Nanobody variants against aminodeoxychorismate/anthranilate synthase component 2

How does a binder grip a patch of strands and loops crowded with charged side chains? Any polar group it buries gives up water and needs a new partner. That is the problem posed by this site on bacterial aminodeoxychorismate/anthranilate synthase component 2.

Target sequence: MPLLGICLGHQSIGYAFGGEVVRAERIMHGKVSPVEHDGKTIFAGLPNPFPAGRYHSLLVRPESLPSCLEVSARTAEGEIMGLRHRDYPVEGIQFHPESVLTPQGKRIFRNFLKHIRRKEHG

Starting nanobody: QVQLVESGGGMVQPGGSLRLSCAASGFTFSDASMSWVRRAPGKGPEWVSYISKDSHTILYADSVKGRFTISRDNAKNTLYLQMNSLKPEDTALYYCARLYKDLYRRPYWGQGTQVTVSS

Computed backbone of the complex, before any changes:
Amino acid sequence: MPLLGICLGHQSIGYAFGGEVVRAERIMHGKVSPVEHDGKTIFAGLPNPFPAGRYHSLLVRPESLPSCLEVSARTAEGEIMGLRHRDYPVEGIQFHPESVLTPQGKRIFRNFLKHIRRKEHG
Amino acid sequence: QVQLVESGGGMVQPGGSLRLSCAASGFTFSDASMSWVRRAPGKGPEWVSYISKDSHTILYADSVKGRFTISRDNAKNTLYLQMNSLKPEDTALYYCARLYKDLYRRPYWGQGTQVTVSS
Repeated sequence: MPLLGICLGHQSIGYAFGGEVVRAERIMHGKVSPVEHDGKTIFAGLPNPFPAGRYHSLLVRPESLPSCLEVSARTAEGEIMGLRHRDYPVEGIQFHPESVLTPQGKRIFRNFLKHIRRKEHG
Repeated sequence: QVQLVESGGGMVQPGGSLRLSCAASGFTFSDASMSWVRRAPGKGPEWVSYISKDSHTILYADSVKGRFTISRDNAKNTLYLQMNSLKPEDTALYYCARLYKDLYRRPYWGQGTQVTVSS
């Protein structure tokens, strides 16, 4: 079953597959960061980097990321902003695509829906 | 071996200006997007500015917009940050960062150059 985890859901994915969720060095309360991404799945066709709204105090620790997860997006500070399971149709994003501070956020949701429709017809 | 060497930091009074330089070696500088990141005393890293490899995309943090200008000279393998109208809150260790297209590779930071703004 396809899954997209947002913020807490992203952190839950990281934890569930053997990663660590730690306190961020900077707590974000409605701040915008440029996010670089790999242009795949939910990020297909998005500007690179794109602005993303962030509202969190916790992050998935990059140093202990399990090998079954790949980084799909990050900040220049090295903070993980997106995760994808290498085998299962499971993705997470740390930023808030629903925020007004994330203008491209609706494209992320549309890309996810297109992704699950392709798997249903395959 | 990748190296990033920042210079141009120093002590300056509020309202002053500084120009930071970042000399790059050990990689094809003209193929890399670059950023400036700063770390103020007792705080985590804060992104300052971004420039794409061809300088067509340039971004600034709201806190520095209008005061700082990022630029690059691909022929000299050098990244710059012109800092005008400096404020005490700009006091930090400033790093240039090389960003990788392969996102599993964490950004590489130089050693940093100290900027101190005080009266």

Nothing here is measured in a lab: every structure and outcome is a computed prediction. Residues are numbered sequentially along each chain, not by an antibody scheme. Every swap is in the binder, and each variant is built from and compared with the working design, the best so far.

1. Problem: Pro107→Glu replaces a CDR3 residue resting on target Arg74, Ala76 and Gly78. Is predicted binding up, down or flat? Solution: Far down, and the swap is dropped. No reliable bound arrangement emerges. A compact ring probably suits this spot better than a flexible, charged side chain.

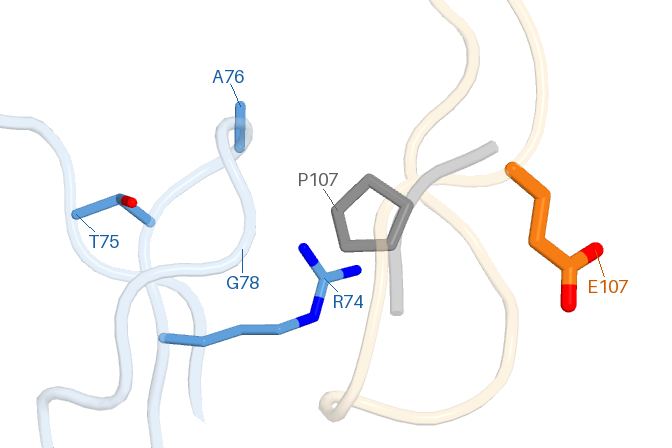
Pro107→Glu, with the old side chain gray, the new one orange, and target Arg74, Thr75, Ala76 and Gly78 blue. The close-ups each come from a single predicted structure, whose polar contacts are dashed; the text follows the consensus of the predictions, so the two can differ.

2. Problem: Arg106→Pro removes a CDR3 salt bridge to target Glu63. Does the variant gain or lose predicted affinity? Solution: It loses, so arginine stays. The binder cannot be placed with confidence. Losing the charge pair or stiffening the loop may be costly in this design.

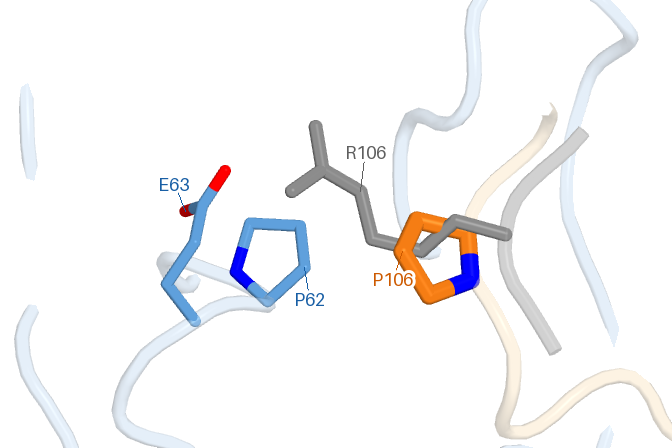
Arg106→Pro, with target Pro62 and Glu63.

3. Problem: Ser33→Asn changes a CDR1 residue that grazes target Glu36. Is the binder predicted to be stickier? Solution: Yes, stickier, and Asn33 joins the working design. It still only brushes Glu36. Elsewhere, binder Glu46 gains a salt bridge to target Arg26, and binder Leu103 leaves target Ala73. The local contacts do not explain the gain.

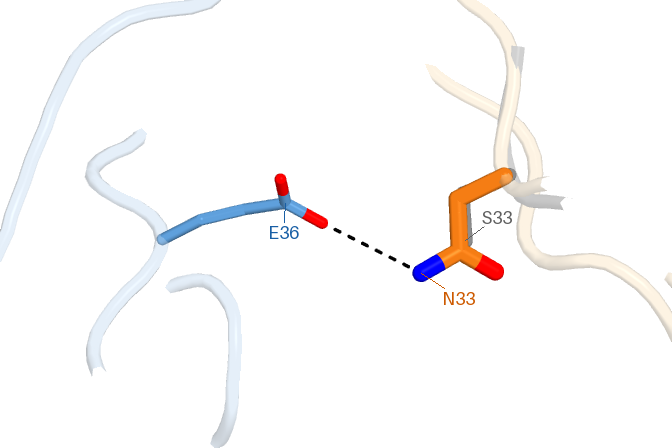
Ser33→Asn, with target Glu36.

4. Problem: Leu99→Tyr enlarges a CDR3 side chain lying against target Glu36 and Ala76. Would the modelled binder hold on more firmly? Solution: No, less firmly, so leucine stays. Tyrosine keeps both contacts and binder Trp109 gains a hydrogen bond to the target's Ala76 backbone, but the salt bridge to target Arg26 disappears. The larger ring may fit less comfortably.

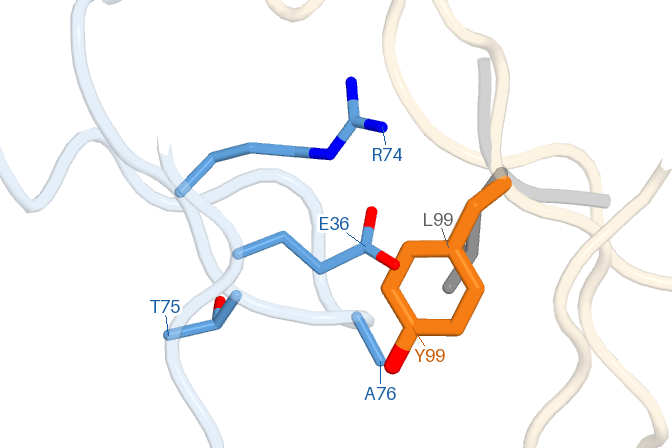
Leu99→Tyr, with target Glu36, Arg74, Thr75 and Ala76.

5. Problem: Ser35→Met lengthens a CDR1 residue just within reach of target Ala76. Does computed binding go up, go down or stay flat? Solution: Sharply down, and serine stays. There is no dependable model of the complex. The space beside Ala76 may be too shallow for methionine.

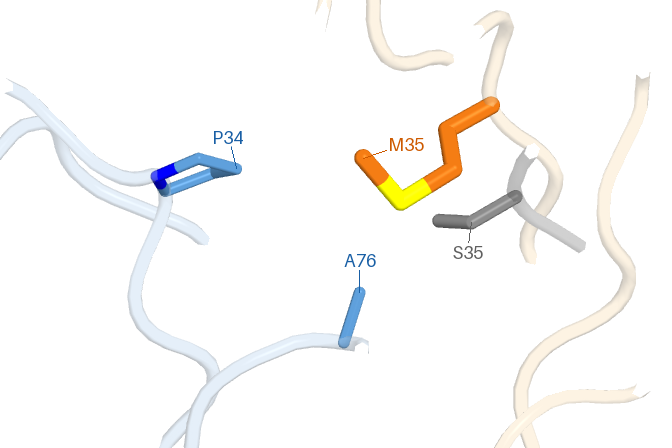
Ser35→Met, with target Pro34 and Ala76.

6. Problem: Arg105→Asp reverses the charge of a CDR3 residue whose backbone hydrogen-bonds to target Arg74. Is predicted affinity gained or lost? Solution: Much is lost, and the swap is discarded. The binder's position becomes uncertain. Aspartate could make the same backbone bond, so an altered loop shape or repulsion from the target's acidic residues may be responsible.

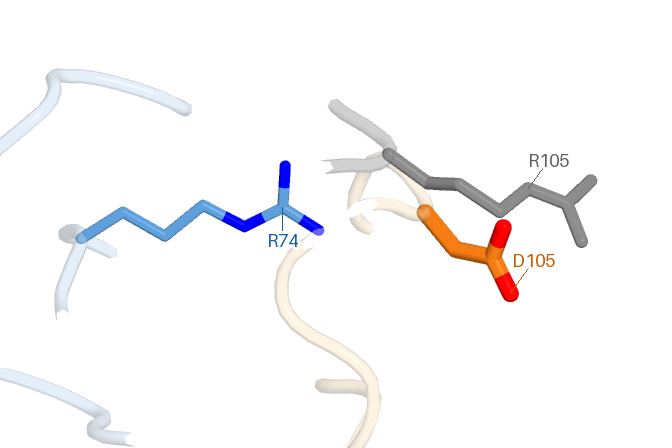
Arg105→Asp, with target Arg74.

7. Problem: Leu59→Arg and Pro107→Tyr come together. Leu59, in CDR2, skims target Pro34 and Pro49, while Pro107 sits against target Arg74, Ala76 and Gly78. Does the pair make the modelled binder stickier? Solution: No, far less sticky, and neither swap is kept. No convincing complex forms. Crowding at position 107 is plausible, but either swap could be responsible.

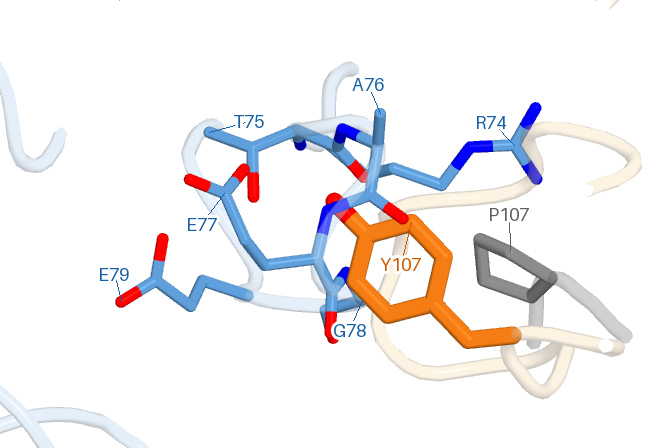
Pro107→Tyr, with the variant laid onto the earlier design's pose, beside target Arg74 through Glu79.

8. Problem: Tyr104→Asn shrinks a CDR3 residue in faint contact with target Val71. Would the binder be expected to hold more firmly? Solution: Yes, much more firmly, and Asn104 is carried forward. It hydrogen-bonds to the Val71 backbone. Binder Val37, Tyr50 and Leu99 gain contacts with target Ala76, Glu36 and Arg74, respectively, although binder Glu46 loses its salt bridge and binder Arg105 its backbone bond. The small amide probably pairs with the target strand and lets the binder settle closer.

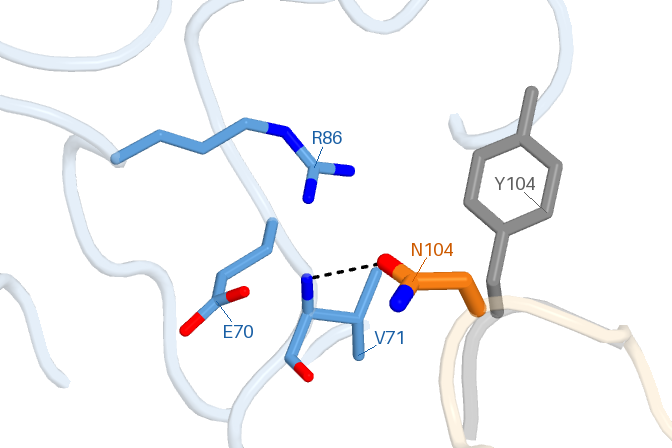
Tyr104→Asn, with target Glu70, Val71 and Arg86.

9. Problem: Ser35→Glu puts an acid where serine lightly touches target Ala76. Is predicted binding up, down or flat? Solution: Far down, so serine remains. The binder finds no reliable placement. Like methionine, glutamate may be too long, and burying its charge would add to the cost.

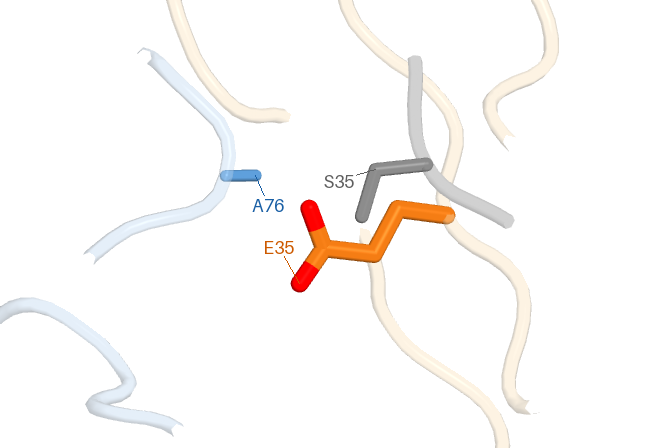
Ser35→Glu, with target Ala76.

10. Problem: Lys101→Glu reverses a CDR3 charge that has no lasting contact with the target. Does the variant gain or lose computed affinity? Solution: Neither; it is about unchanged, and lysine stays. Glutamate also finds no steady partner, which probably explains why charge matters little here.

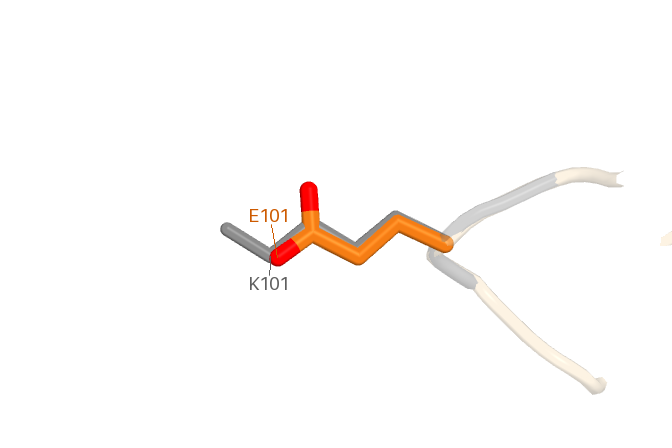
Lys101→Glu, with no target residue near enough to draw.

11. Problem: Arg106→Gln neutralizes a residue that now leans on target Pro62 and Glu63, forming a salt bridge with the latter. Is the binder predicted to be stickier? Solution: No, about equally sticky, so the working design stands. Glutamine touches target Pro62 and Gly78 and hydrogen-bonds to the Gly78 backbone, perhaps offsetting the lost bridge. Binder Trp47 replaces binder Val37 against target Ala76, and binder Leu99 loses target Glu36.

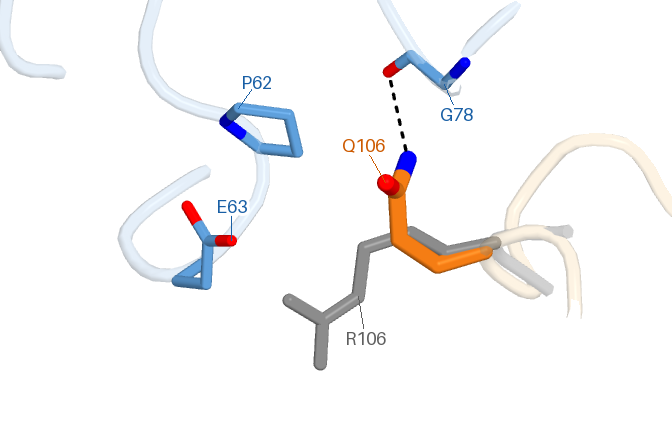
Arg106→Gln, with target Pro62, Glu63 and Gly78.

12. Problem: Leu99→Val shortens a side chain now spanning target Glu36, Arg74 and Ala76. Would the predicted hold be firmer? Solution: No, far weaker, and leucine stays. Valine reaches only Glu36. Binder Tyr50 loses its packing on target Glu36, and binder Tyr100 its backbone bond to target Arg74, though binder Trp47 and Leu103 gain contacts. Since tyrosine also falls short, leucine's size and shape seem to matter.

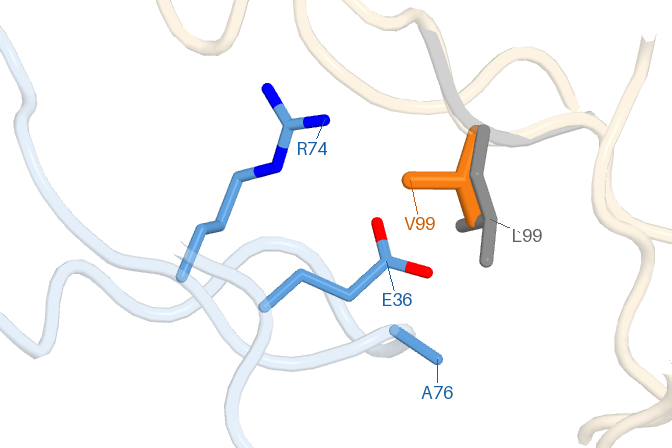
Leu99→Val, with target Glu36, Arg74 and Ala76.

13. Problem: Ser35→Val puts a small hydrophobic group where serine grazes target Ala76. Is modelled binding up, down or flat? Solution: Flat, and the swap is not adopted. Valine settles against Ala76, while binder Trp47 gains packing on target Glu77 and binder Asn104 on target Glu70. However, binder Val37 loses target Ala76 and binder Leu99 loses target Glu36. A short side chain apparently fits, with gains and losses cancelling.

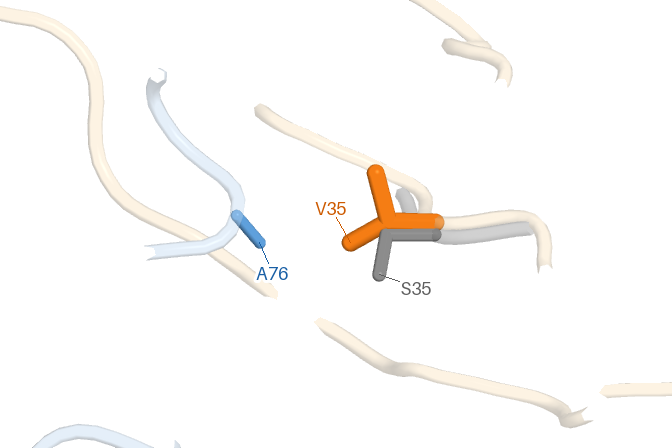
Ser35→Val, with target Ala76.

14. Problem: Ala32→Tyr accompanies Arg106→Pro. Ala32, in CDR1, has no consistent target contact, while Arg106 touches target Pro62 and forms a salt bridge with target Glu63. Is predicted affinity gained or lost? Solution: Gained, and both swaps enter the working design. Tyr32 makes no steady contact, and Pro106 only skims target Arg74. Binder Tyr100 now presses on target Glu36 and Arg74 and hydrogen-bonds to the target's Thr75 backbone, while binder Tyr50 loses Glu36 and binder Leu99 loses Arg74. CDR3 may have reshaped. Proline alone fares worse in variant 2, so its effect may depend on context, and neither swap can take sole credit.

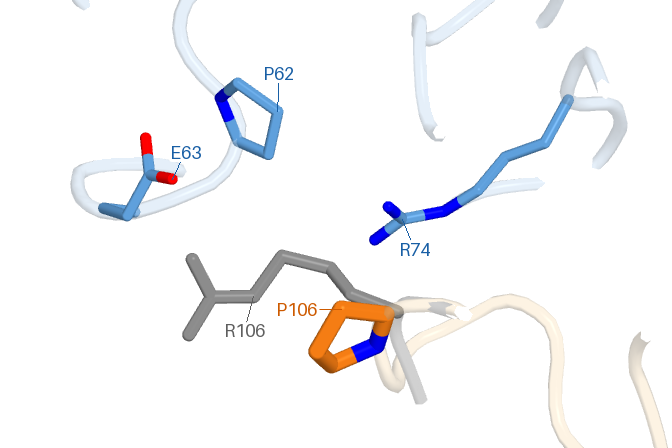
Arg106→Pro, with target Pro62, Glu63 and Arg74.

15. Problem: Leu103→Thr replaces a CDR3 residue that covers target His37, Asp38 and Val71 through Arg74, and hydrogen-bonds to Arg74 through its backbone. Is the modelled binder stickier? Solution: No, far less sticky, so leucine stays. Threonine keeps that bond and adds one to the Val71 backbone, but loses packing on Asp38 and Arg74. Binder Tyr100 loses its new contacts, though binder Pro107 and Trp109 gain some. Extra hydrogen bonds apparently cannot replace leucine's nonpolar bulk.

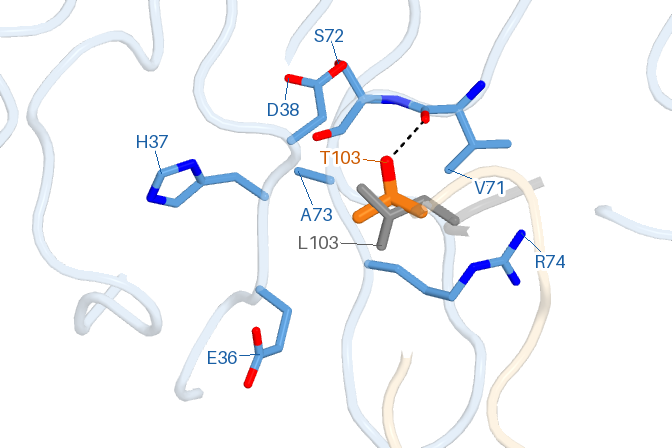
Leu103→Thr, with target Glu36 through Asp38 and Val71 through Arg74.

The best design overall is variant 14, which carries Ala32→Tyr, Ser33→Asn, Tyr104→Asn and Arg106→Pro. It ranks far above the start, with a confidently predicted interface.

Final sequence: QVQLVESGGGMVQPGGSLRLSCAASGFTFSDYNMSWVRRAPGKGPEWVSYISKDSHTILYADSVKGRFTISRDNAKNTLYLQMNSLKPEDTALYYCARLYKDLNRPPYWGQGTQVTVSS

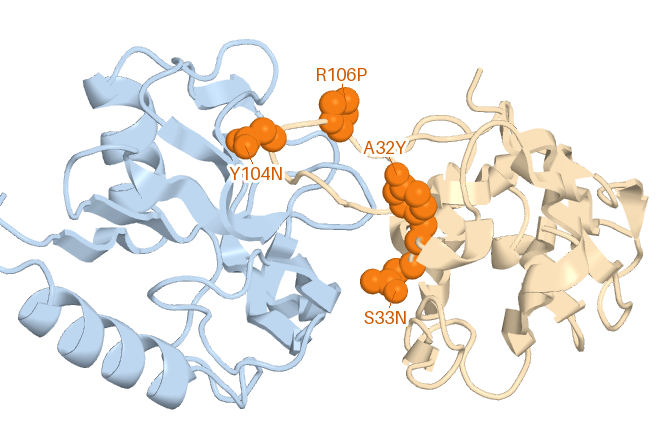
The final complex, with the target pale blue, the binder pale orange, and side chains that differ from the start as orange spheres.

What does this target want from a binder? The predictions favor a CDR3 fitted closely along target Val71 through Gly78. On the binder, that means leucines at 99 and 103 for packing and a small amide at 104 to bond with the target backbone. Proline is preferred at 107, and arginine over aspartate at 105.

In the final model, binder Asn33 hydrogen-bonds to target Glu36, which binder Tyr100 also covers. Framework residues, untested here, complete the surface: binder Arg39 pairs with target Glu25, while binder Pro45, Trp47 and Trp109 meet target Glu77.

The predictions disfavor long side chains at binder position 35, tyrosine or valine at 99, and threonine at 103. Position 101 tolerates either charge, and the salt bridge from 106 appears dispensable in some sequence contexts.